Antibody Fv mutations against ribosomal protein S30

The target was the 30S ribosomal protein S30 from Nonlabens.

Target sequence: MEVVFNYQHVTGSTELEAYTKEKLQTIFDRYDWVTRADVFFRLENTSSRETGMIANIRLSAPGPRLFAEESHDTFKESVAKAVDQLKTQCEKRKASLIDHA

Starting Fv, numbered sequentially along each chain: VH: EVQLQESGPSLVKPSQTLSLTCSVTGDSVTSGEWSWIRKFPGNKLEYMGYIIGRGFTQYHPSLKSRISITRDTSKNQHYLQLSSVTTEDTATYYCANLQRDYWGEGTLVTVSA VL: DIVLTQSPATLSVTPGDSVSLSCRASQSVKYFLHWYQQKSHESPRLLIKYASTLASGIPSRFSGSGSGTDFTLSINSVETEDFGMYFCQQTFSSLDTFGGGTKLEIK

Structure prediction before any mutation:
Amino acid sequence: MEVVFNYQHVTGSTELEAYTKEKLQTIFDRYDWVTRADVFFRLENTSSRETGMIANIRLSAPGPRLFAEESHDTFKESVAKAVDQLKTQCEKRKASLIDHA
Amino acid sequence: EVQLQESGPSLVKPSQTLSLTCSVTGDSVTSGEWSWIRKFPGNKLEYMGYIIGRGFTQYHPSLKSRISITRDTSKNQHYLQLSSVTTEDTATYYCANLQRDYWGEGTLVTVSA
Amino acid sequence: DIVLTQSPATLSVTPGDSVSLSCRASQSVKYFLHWYQQKSHESPRLLIKYASTLASGIPSRFSGSGSGTDFTLSINSVETEDFGMYFCQQTFSSLDTFGGGTKLEIK
């Protein structure tokens, strides 16, 4: 439903935001008990001069909030992988909500 | 634009159930987190819990045995029930949606014999 | 359950002073820390979201900093309308918690 972006020392783009909203929509469409996504973008620096494009995504839902973090060569790839992780977590949470609802 | 307004009794006797209504205009209770927050004398805030559009709830552990948050989507309202109240439940009660930065005006409820 | 400890409990200042308010979390809340102002007879008003982002309509004399466990709200050149209560709030754990508040009062 609602997607909020946070850039940590990284310049945002409307293209990245649109891509991220499209990927998250697949979660919102399937899991209507997810009420919000908070998306954080940052760069990971290492002593080896590697730069990771980190996407950290938090989903608001009943029970503990769901988290995924991915670091890849592009922010788009990191978002896609984080969303895949969150889909797995959402399926597990869905089973828990049905059993205790 | 968007308004949240609390209503209900301002005085409740110990051991009774406190019941409050939040009326929402300008947005729909069918989506988002719709919550109750109270402010005690001495200015301490407590997040009591919330309901989402599908009816799932999350409650503060200390209140879990006494609290119920419900909604009526046809009236665009959500409700707080807090059972077995004591004088320690005297507070200003707010309905809110903190995801969207909505706060009601608050209603003082006094629990007194 | 994440405890937020605000200090000082009361801060007495003259309009024009610059001040800093502290909020410390019992465990990391990353950037999921927000600041509210509440004046007498009003509902809380969001000032700062996600540690450092100014909320819509909030004057630029307010700023926030920090991450993890140690957070600061700063007010540059306090104005008479700024007196009141200030609360921090975390949204990291499954249920939000608020700090105990700092009262900003006229000296």

All structures and binding effects here were model predictions, and experiments might show something different.

Trial 1. Mutating heavy-chain isoleucine 52 to phenylalanine, in CDR-H2, was computed to be strongly unfavorable relative to the starting design. Ile52 had nestled against target Trp33, Thr35 and Pro62, whereas the variant could not be placed reliably. A site that suited a compact, branched side chain may have lacked room for a rigid ring.

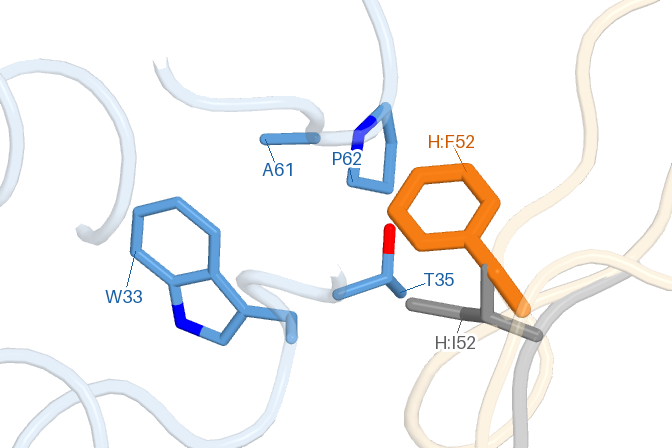
Heavy-chain isoleucine 52 (gray) to phenylalanine (orange), overlaid on the earlier pose, with target Trp33, Thr35 and Pro62 in blue. Each close-up shows one of several predicted models, with close polar atoms joined by dashes; the description keeps to bonds found in a majority of the models.

Trial 2. With heavy-chain arginine 54 mutated to tyrosine in CDR-H2, the Fv was predicted to bind far worse. Arg54 had lain against target Asp32 and formed a salt bridge with it. Neutral tyrosine could not supply that charge pairing, a likely reason why no dependable complex emerged.

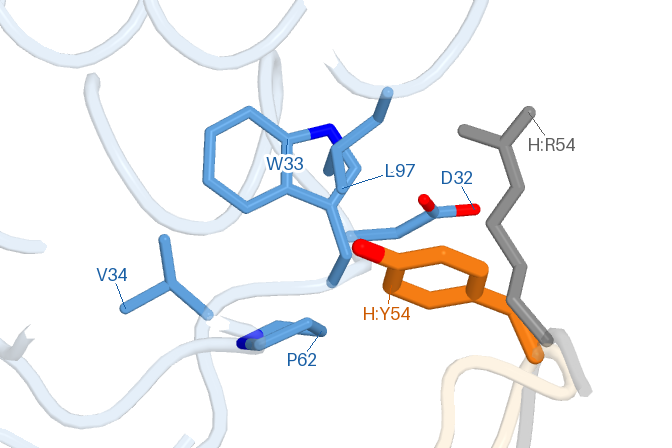
Heavy-chain arginine 54 to tyrosine, overlaid on the earlier pose, with target Asp32 and Trp33.

Trial 3. Light-chain aspartate 96 to tyrosine, in CDR-L3, was computed to be highly unfavorable. Asp96 had made a salt bridge with target Arg65, and the variant's binding mode was uncertain. Either the lost negative charge or the added bulk could have been responsible.

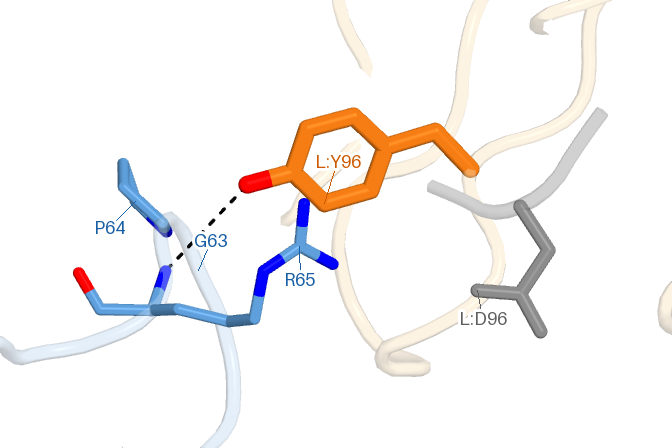
Light-chain aspartate 96 to tyrosine, with target Gly63, Pro64 and Arg65.

Trial 4. The CDR-H1 mutation of heavy-chain serine 31 to glycine gave a design predicted to bind much worse. Ser31 had no consistent contact with the target and the variant had no trustworthy placement, so contacts did not explain the loss. Glycine may have made the loop too flexible.

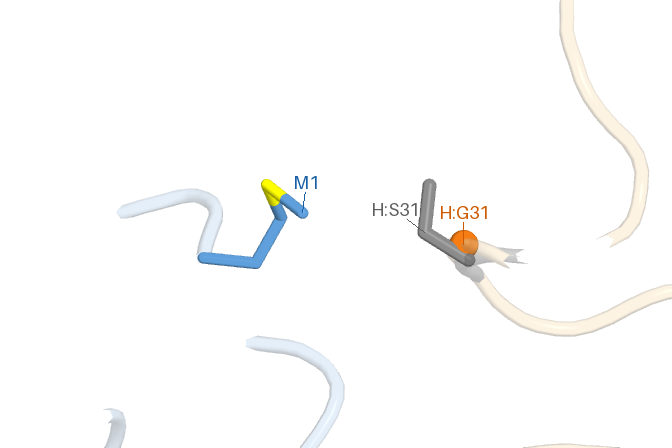
Heavy-chain serine 31 to glycine, overlaid on the earlier pose, with target Met1.

Trial 5. Mutating heavy-chain glutamate 33 to glutamine, in CDR-H1, was computed to be roughly neutral, and the starting design was retained. Glu33 had rested against target Thr35 and hydrogen-bonded to it, while Gln33 only grazed that residue. Neither the charge nor this hydrogen bond seemed to contribute much in this design.

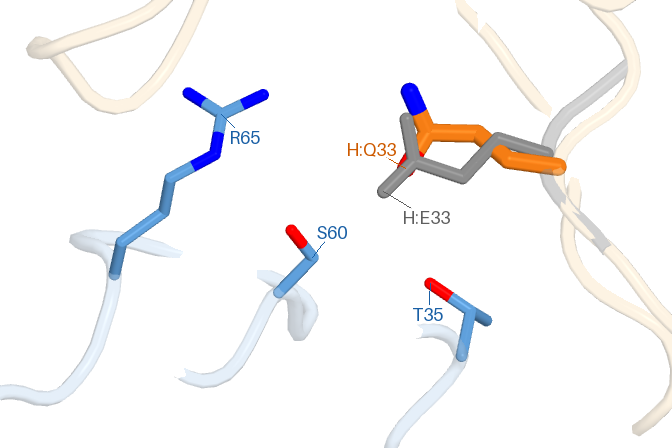
Heavy-chain glutamate 33 to glutamine, with target Thr35, Ser60 and Arg65.

Trial 6. Light-chain aspartate 96 to glycine, in CDR-L3, was predicted to make binding far worse. The carboxylate that had paired with target Arg65 was gone, and the complex became uncertain. Since both a large and a minimal replacement fared badly, the missing salt bridge was a better shared explanation than crowding.

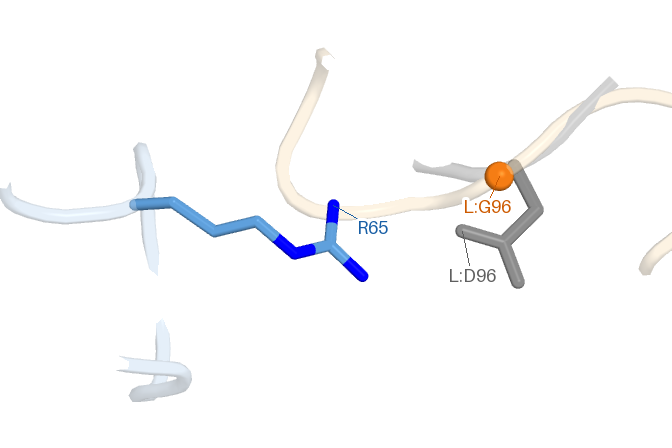
Light-chain aspartate 96 to glycine, overlaid on the earlier pose, with target Arg65.

Trial 7. In CDR-H3, heavy-chain arginine 100 to alanine was computed to be very unfavorable. Arg100 had only brushed target Glu2, too little contact to account for so large an effect, and the variant gave no reliable geometry. Longer-range attraction to that glutamate, or support for the loop's shape, may have been lost.

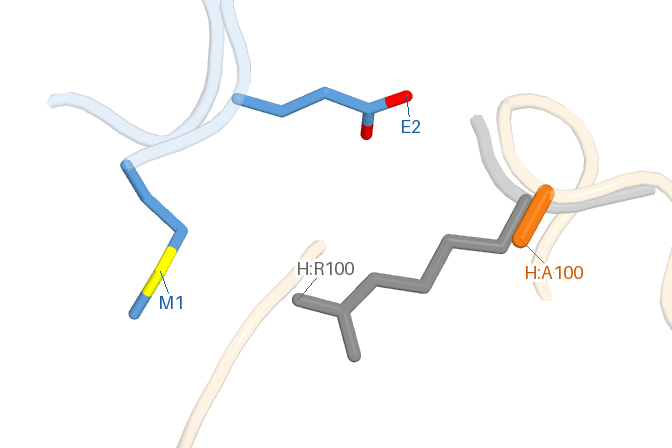
Heavy-chain arginine 100 to alanine, overlaid on the earlier pose, with target Met1 and Glu2.

Trial 8. When light-chain phenylalanine 92 was mutated to leucine in CDR-L3, the design was predicted to bind much worse. Phe92 had packed against target Phe67; the leucine variant could not be positioned with confidence. Leucine is also hydrophobic, which suggested that the size or flat face of the aromatic ring mattered.

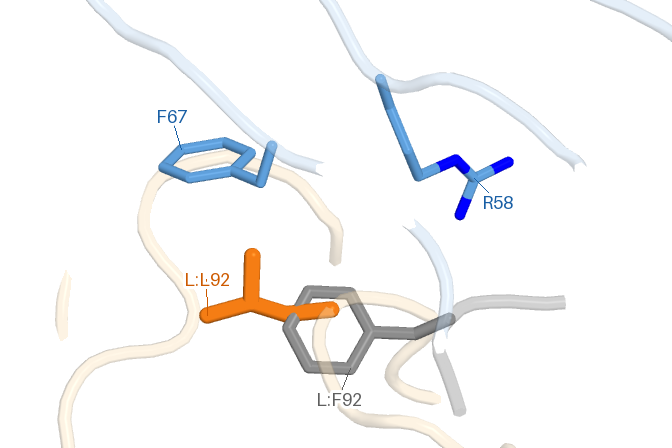
Light-chain phenylalanine 92 to leucine, with target Arg58 and Phe67.

Trial 9. Light-chain tyrosine 50 to arginine, in CDR-L2, was computed to be strongly unfavorable. Tyr50 had done two jobs, packing against target Asn6, Asp38 and Phe40 and hydrogen-bonding to target Arg36 and Asp38. The variant had no well-defined binding mode. Although arginine could in principle pair with Asp38, it removed the ring and may have been repelled by Arg36.

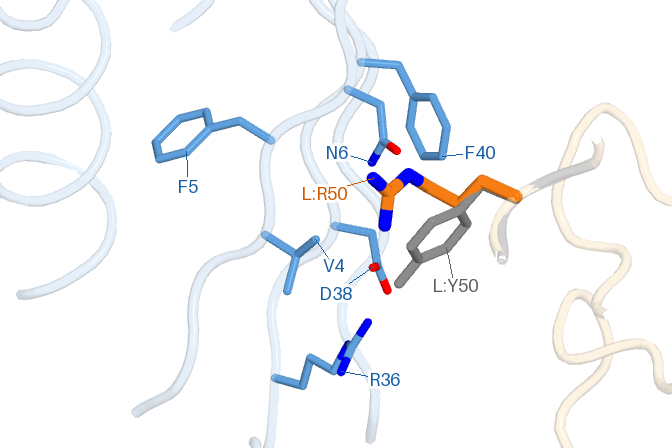
Light-chain tyrosine 50 to arginine, overlaid on the earlier pose, with target Asn6, Arg36, Asp38 and Phe40.

Trial 10. With light-chain phenylalanine 32 mutated to aspartate in CDR-L1, the Fv was predicted to bind far worse. Phe32 had leaned on target Phe40 and Arg58, and the variant's placement was unreliable. Any attraction between aspartate and Arg58 apparently could not make up for the lost packing surface.

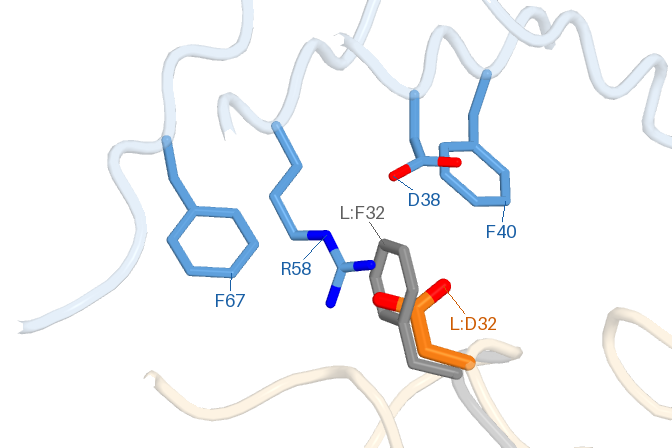
Light-chain phenylalanine 32 to aspartate, overlaid on the earlier pose, with target Asp38, Phe40 and Arg58.

Trial 11. Light-chain phenylalanine 32 to tryptophan, in CDR-L1, was computed to be favorable, and this variant became the best design so far. Trp32 kept the contacts with target Phe40 and Arg58 and also reached Asp38 and Phe67. The larger indole probably covered more of this face of the target's strands, where aromatic and arginine side chains offered good partners for a ring.

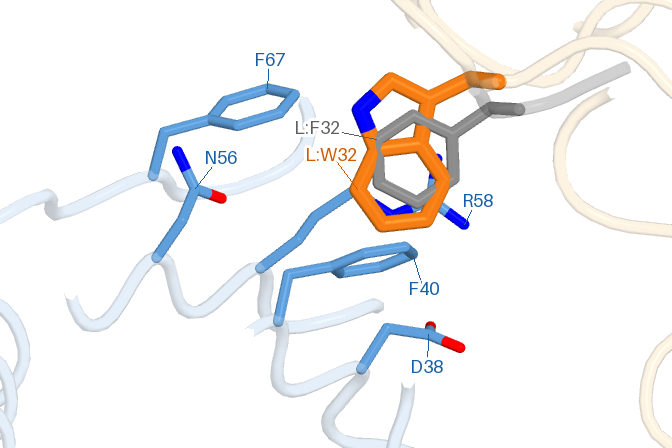
Light-chain phenylalanine 32 to tryptophan, with target Asp38, Phe40, Arg58 and Phe67.

Trial 12. Mutating heavy-chain glutamine 99 to glutamate, in CDR-H3, gave a variant predicted to bind far worse than the best design so far. Gln99 had hydrogen-bonded to target Thr35, and had met target Arg36 through packing and a backbone hydrogen bond. The new complex was uncertain. Glutamate has nearly the same shape, so the cost probably came from losing the amide's hydrogen-bond donor or partly burying a charge.

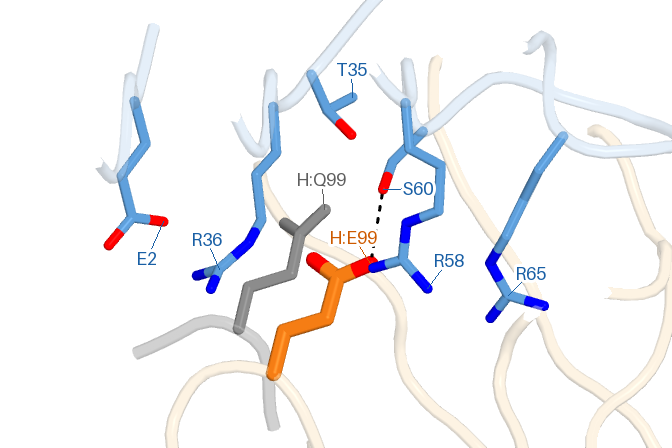
Heavy-chain glutamine 99 to glutamate, with target Thr35, Arg36 and Ser60.

Trial 13. In CDR-H1, heavy-chain glycine 32 to serine was computed to be highly unfavorable. Gly32 had made only glancing contact with target Thr35, and the variant could not be placed dependably, leaving the cause unclear. The position may have needed a backbone conformation or tight fit that favors glycine.

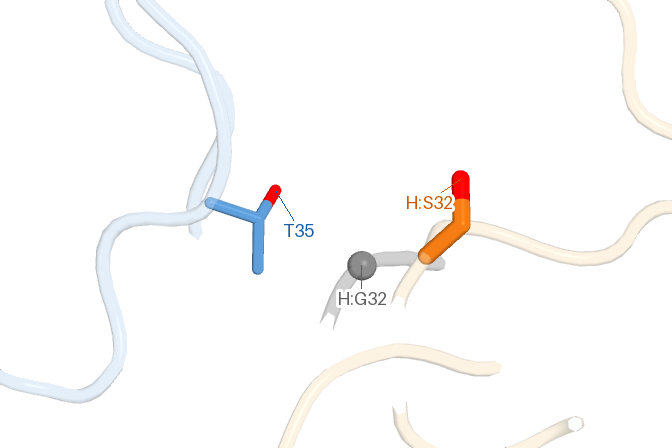
Heavy-chain glycine 32 to serine, with target Thr35.

Trial 14. With light-chain tyrosine 31 mutated to phenylalanine in CDR-L1, the Fv was predicted to bind better, and the mutation was carried forward alongside light-chain Trp32. Tyr31 had packed against target Gln8 and Phe40, while Phe31 kept only Phe40. The gain therefore did not reflect added contacts. Removing the hydroxyl may have avoided the cost of taking a polar group out of water without a hydrogen-bond partner.

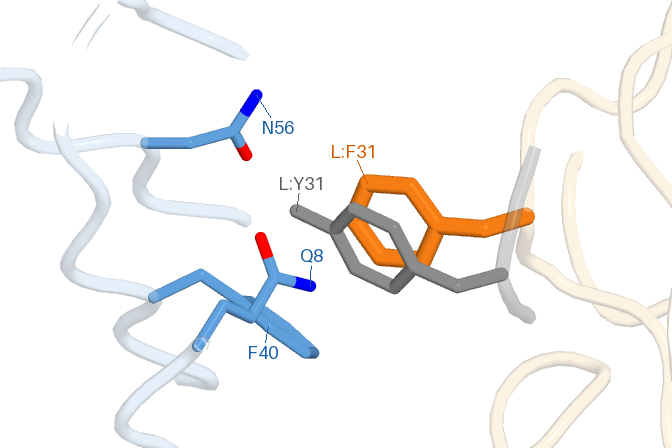
Light-chain tyrosine 31 to phenylalanine, with target Gln8, Phe40 and Asn56.

Trial 15. Light-chain lysine 30 to arginine, in CDR-L1, left predicted binding about the same and was not kept. Lys30 had no persistent contact, and Arg30 merely skimmed target Asn56, Phe67 and Glu69. Exchanging one flexible, positive side chain for another at the rim seemed to add little.

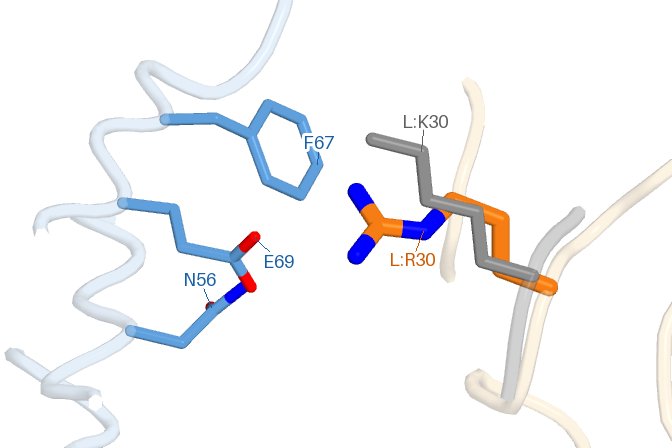
Light-chain lysine 30 to arginine, with target Asn56, Phe67 and Glu69.

Trial 16. Heavy-chain glutamine 99 to glutamate was repeated in CDR-H3, now with light-chain Phe31 present, and was computed to be strongly unfavorable. Glutamine's contacts with target Thr35 and Arg36 again gave way to an uncertain complex. This supported a preference for the neutral amide, even beside a target arginine.

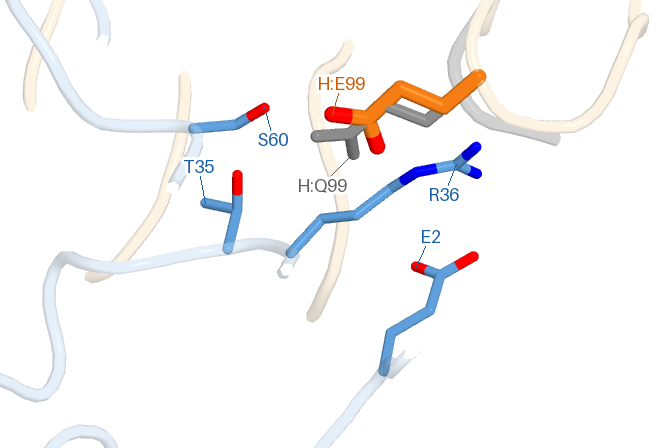
Heavy-chain glutamine 99 to glutamate, overlaid on the earlier pose, with target Thr35 and Arg36.

Trial 17. Mutating light-chain threonine 91 to aspartate, in CDR-L3, was computed to be favorable, and the mutation was kept. Asp91 preserved the backbone hydrogen bonds to target Arg58 and Arg65 and replaced threonine's hydrogen bond to Arg58 with a salt bridge. Heavy-chain contacts also shifted: Glu33 left target Thr35 for a salt bridge with Arg65, Gln99 moved its hydrogen bond from target Thr35 to Ser60, and Arg100 settled against target Glu2. Better charge pairing with the target's arginines plausibly explained the gain, though the direct and indirect effects could not be separated.

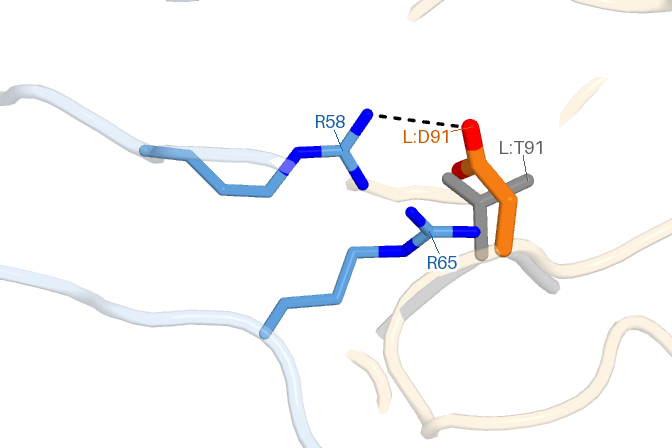
Light-chain threonine 91 to aspartate, with target Arg58 and Arg65.

Trial 18. Light-chain lysine 30 to arginine was repeated in CDR-L1, now with light-chain Asp91 present, and was predicted to bind about as well as the best design so far. Lysine had made no lasting contact and arginine only grazed target Phe67, apparently too little to matter. Lys30 was retained.

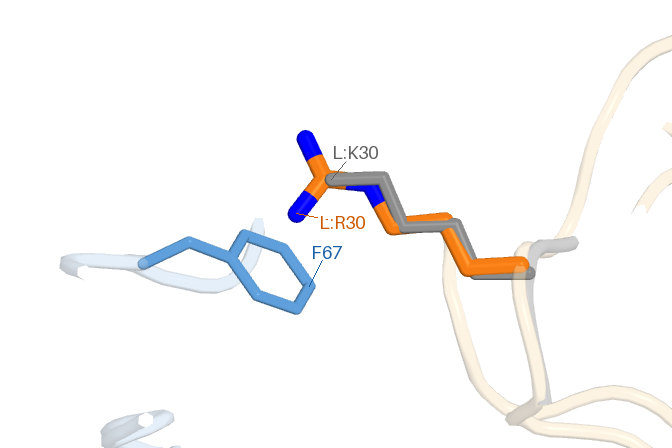
Light-chain lysine 30 to arginine, with target Phe67.

The best design overall came from trial 17 and carried three light-chain mutations: tyrosine 31 to phenylalanine, phenylalanine 32 to tryptophan and threonine 91 to aspartate. It was predicted to bind far better than the starting Fv, with a confidently modelled interface.

Final Fv: VH: EVQLQESGPSLVKPSQTLSLTCSVTGDSVTSGEWSWIRKFPGNKLEYMGYIIGRGFTQYHPSLKSRISITRDTSKNQHYLQLSSVTTEDTATYYCANLQRDYWGEGTLVTVSA VL: DIVLTQSPATLSVTPGDSVSLSCRASQSVKFWLHWYQQKSHESPRLLIKYASTLASGIPSRFSGSGSGTDFTLSINSVETEDFGMYFCQQDFSSLDTFGGGTKLEIK

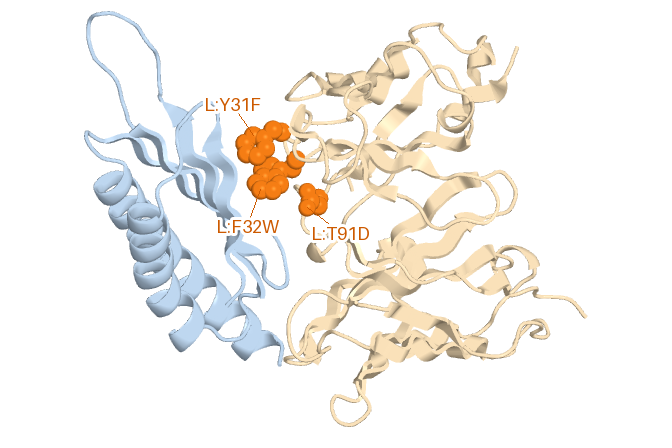
The whole final complex, with the target in pale blue, the Fv in pale orange and the side chains that differ from the start as orange spheres.

Against this target, the predictions favored light-chain aromatic rings over the strand surface around target Phe40 and Phe67. The preferred light-chain residues were Phe31 rather than tyrosine, the broad Trp32, Tyr50 with its ring and hydrogen bonds, and Phe92 rather than leucine. On the heavy chain, compact Ile52 suited the patch around target Trp33 and Pro62, which heavy-chain Phe56 also covered, although that residue was never varied.

They also favored matched charges: light-chain Asp91 with target Arg58, light-chain Asp96 with target Arg65, heavy-chain Arg54 with target Asp32, and heavy-chain Arg100 with target Glu2. Heavy-chain Glu33 paired with target Arg65 as well, but was varied only before that bridge appeared.

The mutations to avoid, as computed, were those that removed the light-chain rings or the charges at light-chain 96 and heavy-chain 54 and 100, put a ring at heavy-chain 52, or altered heavy-chain Ser31 or Gly32 despite their scant contact. A nearby target arginine was not enough to justify an acid: one was favorable where it turned a hydrogen bond into a salt bridge, but strongly unfavorable in place of the ring at light-chain 32 or the neutral amide of heavy-chain Gln99.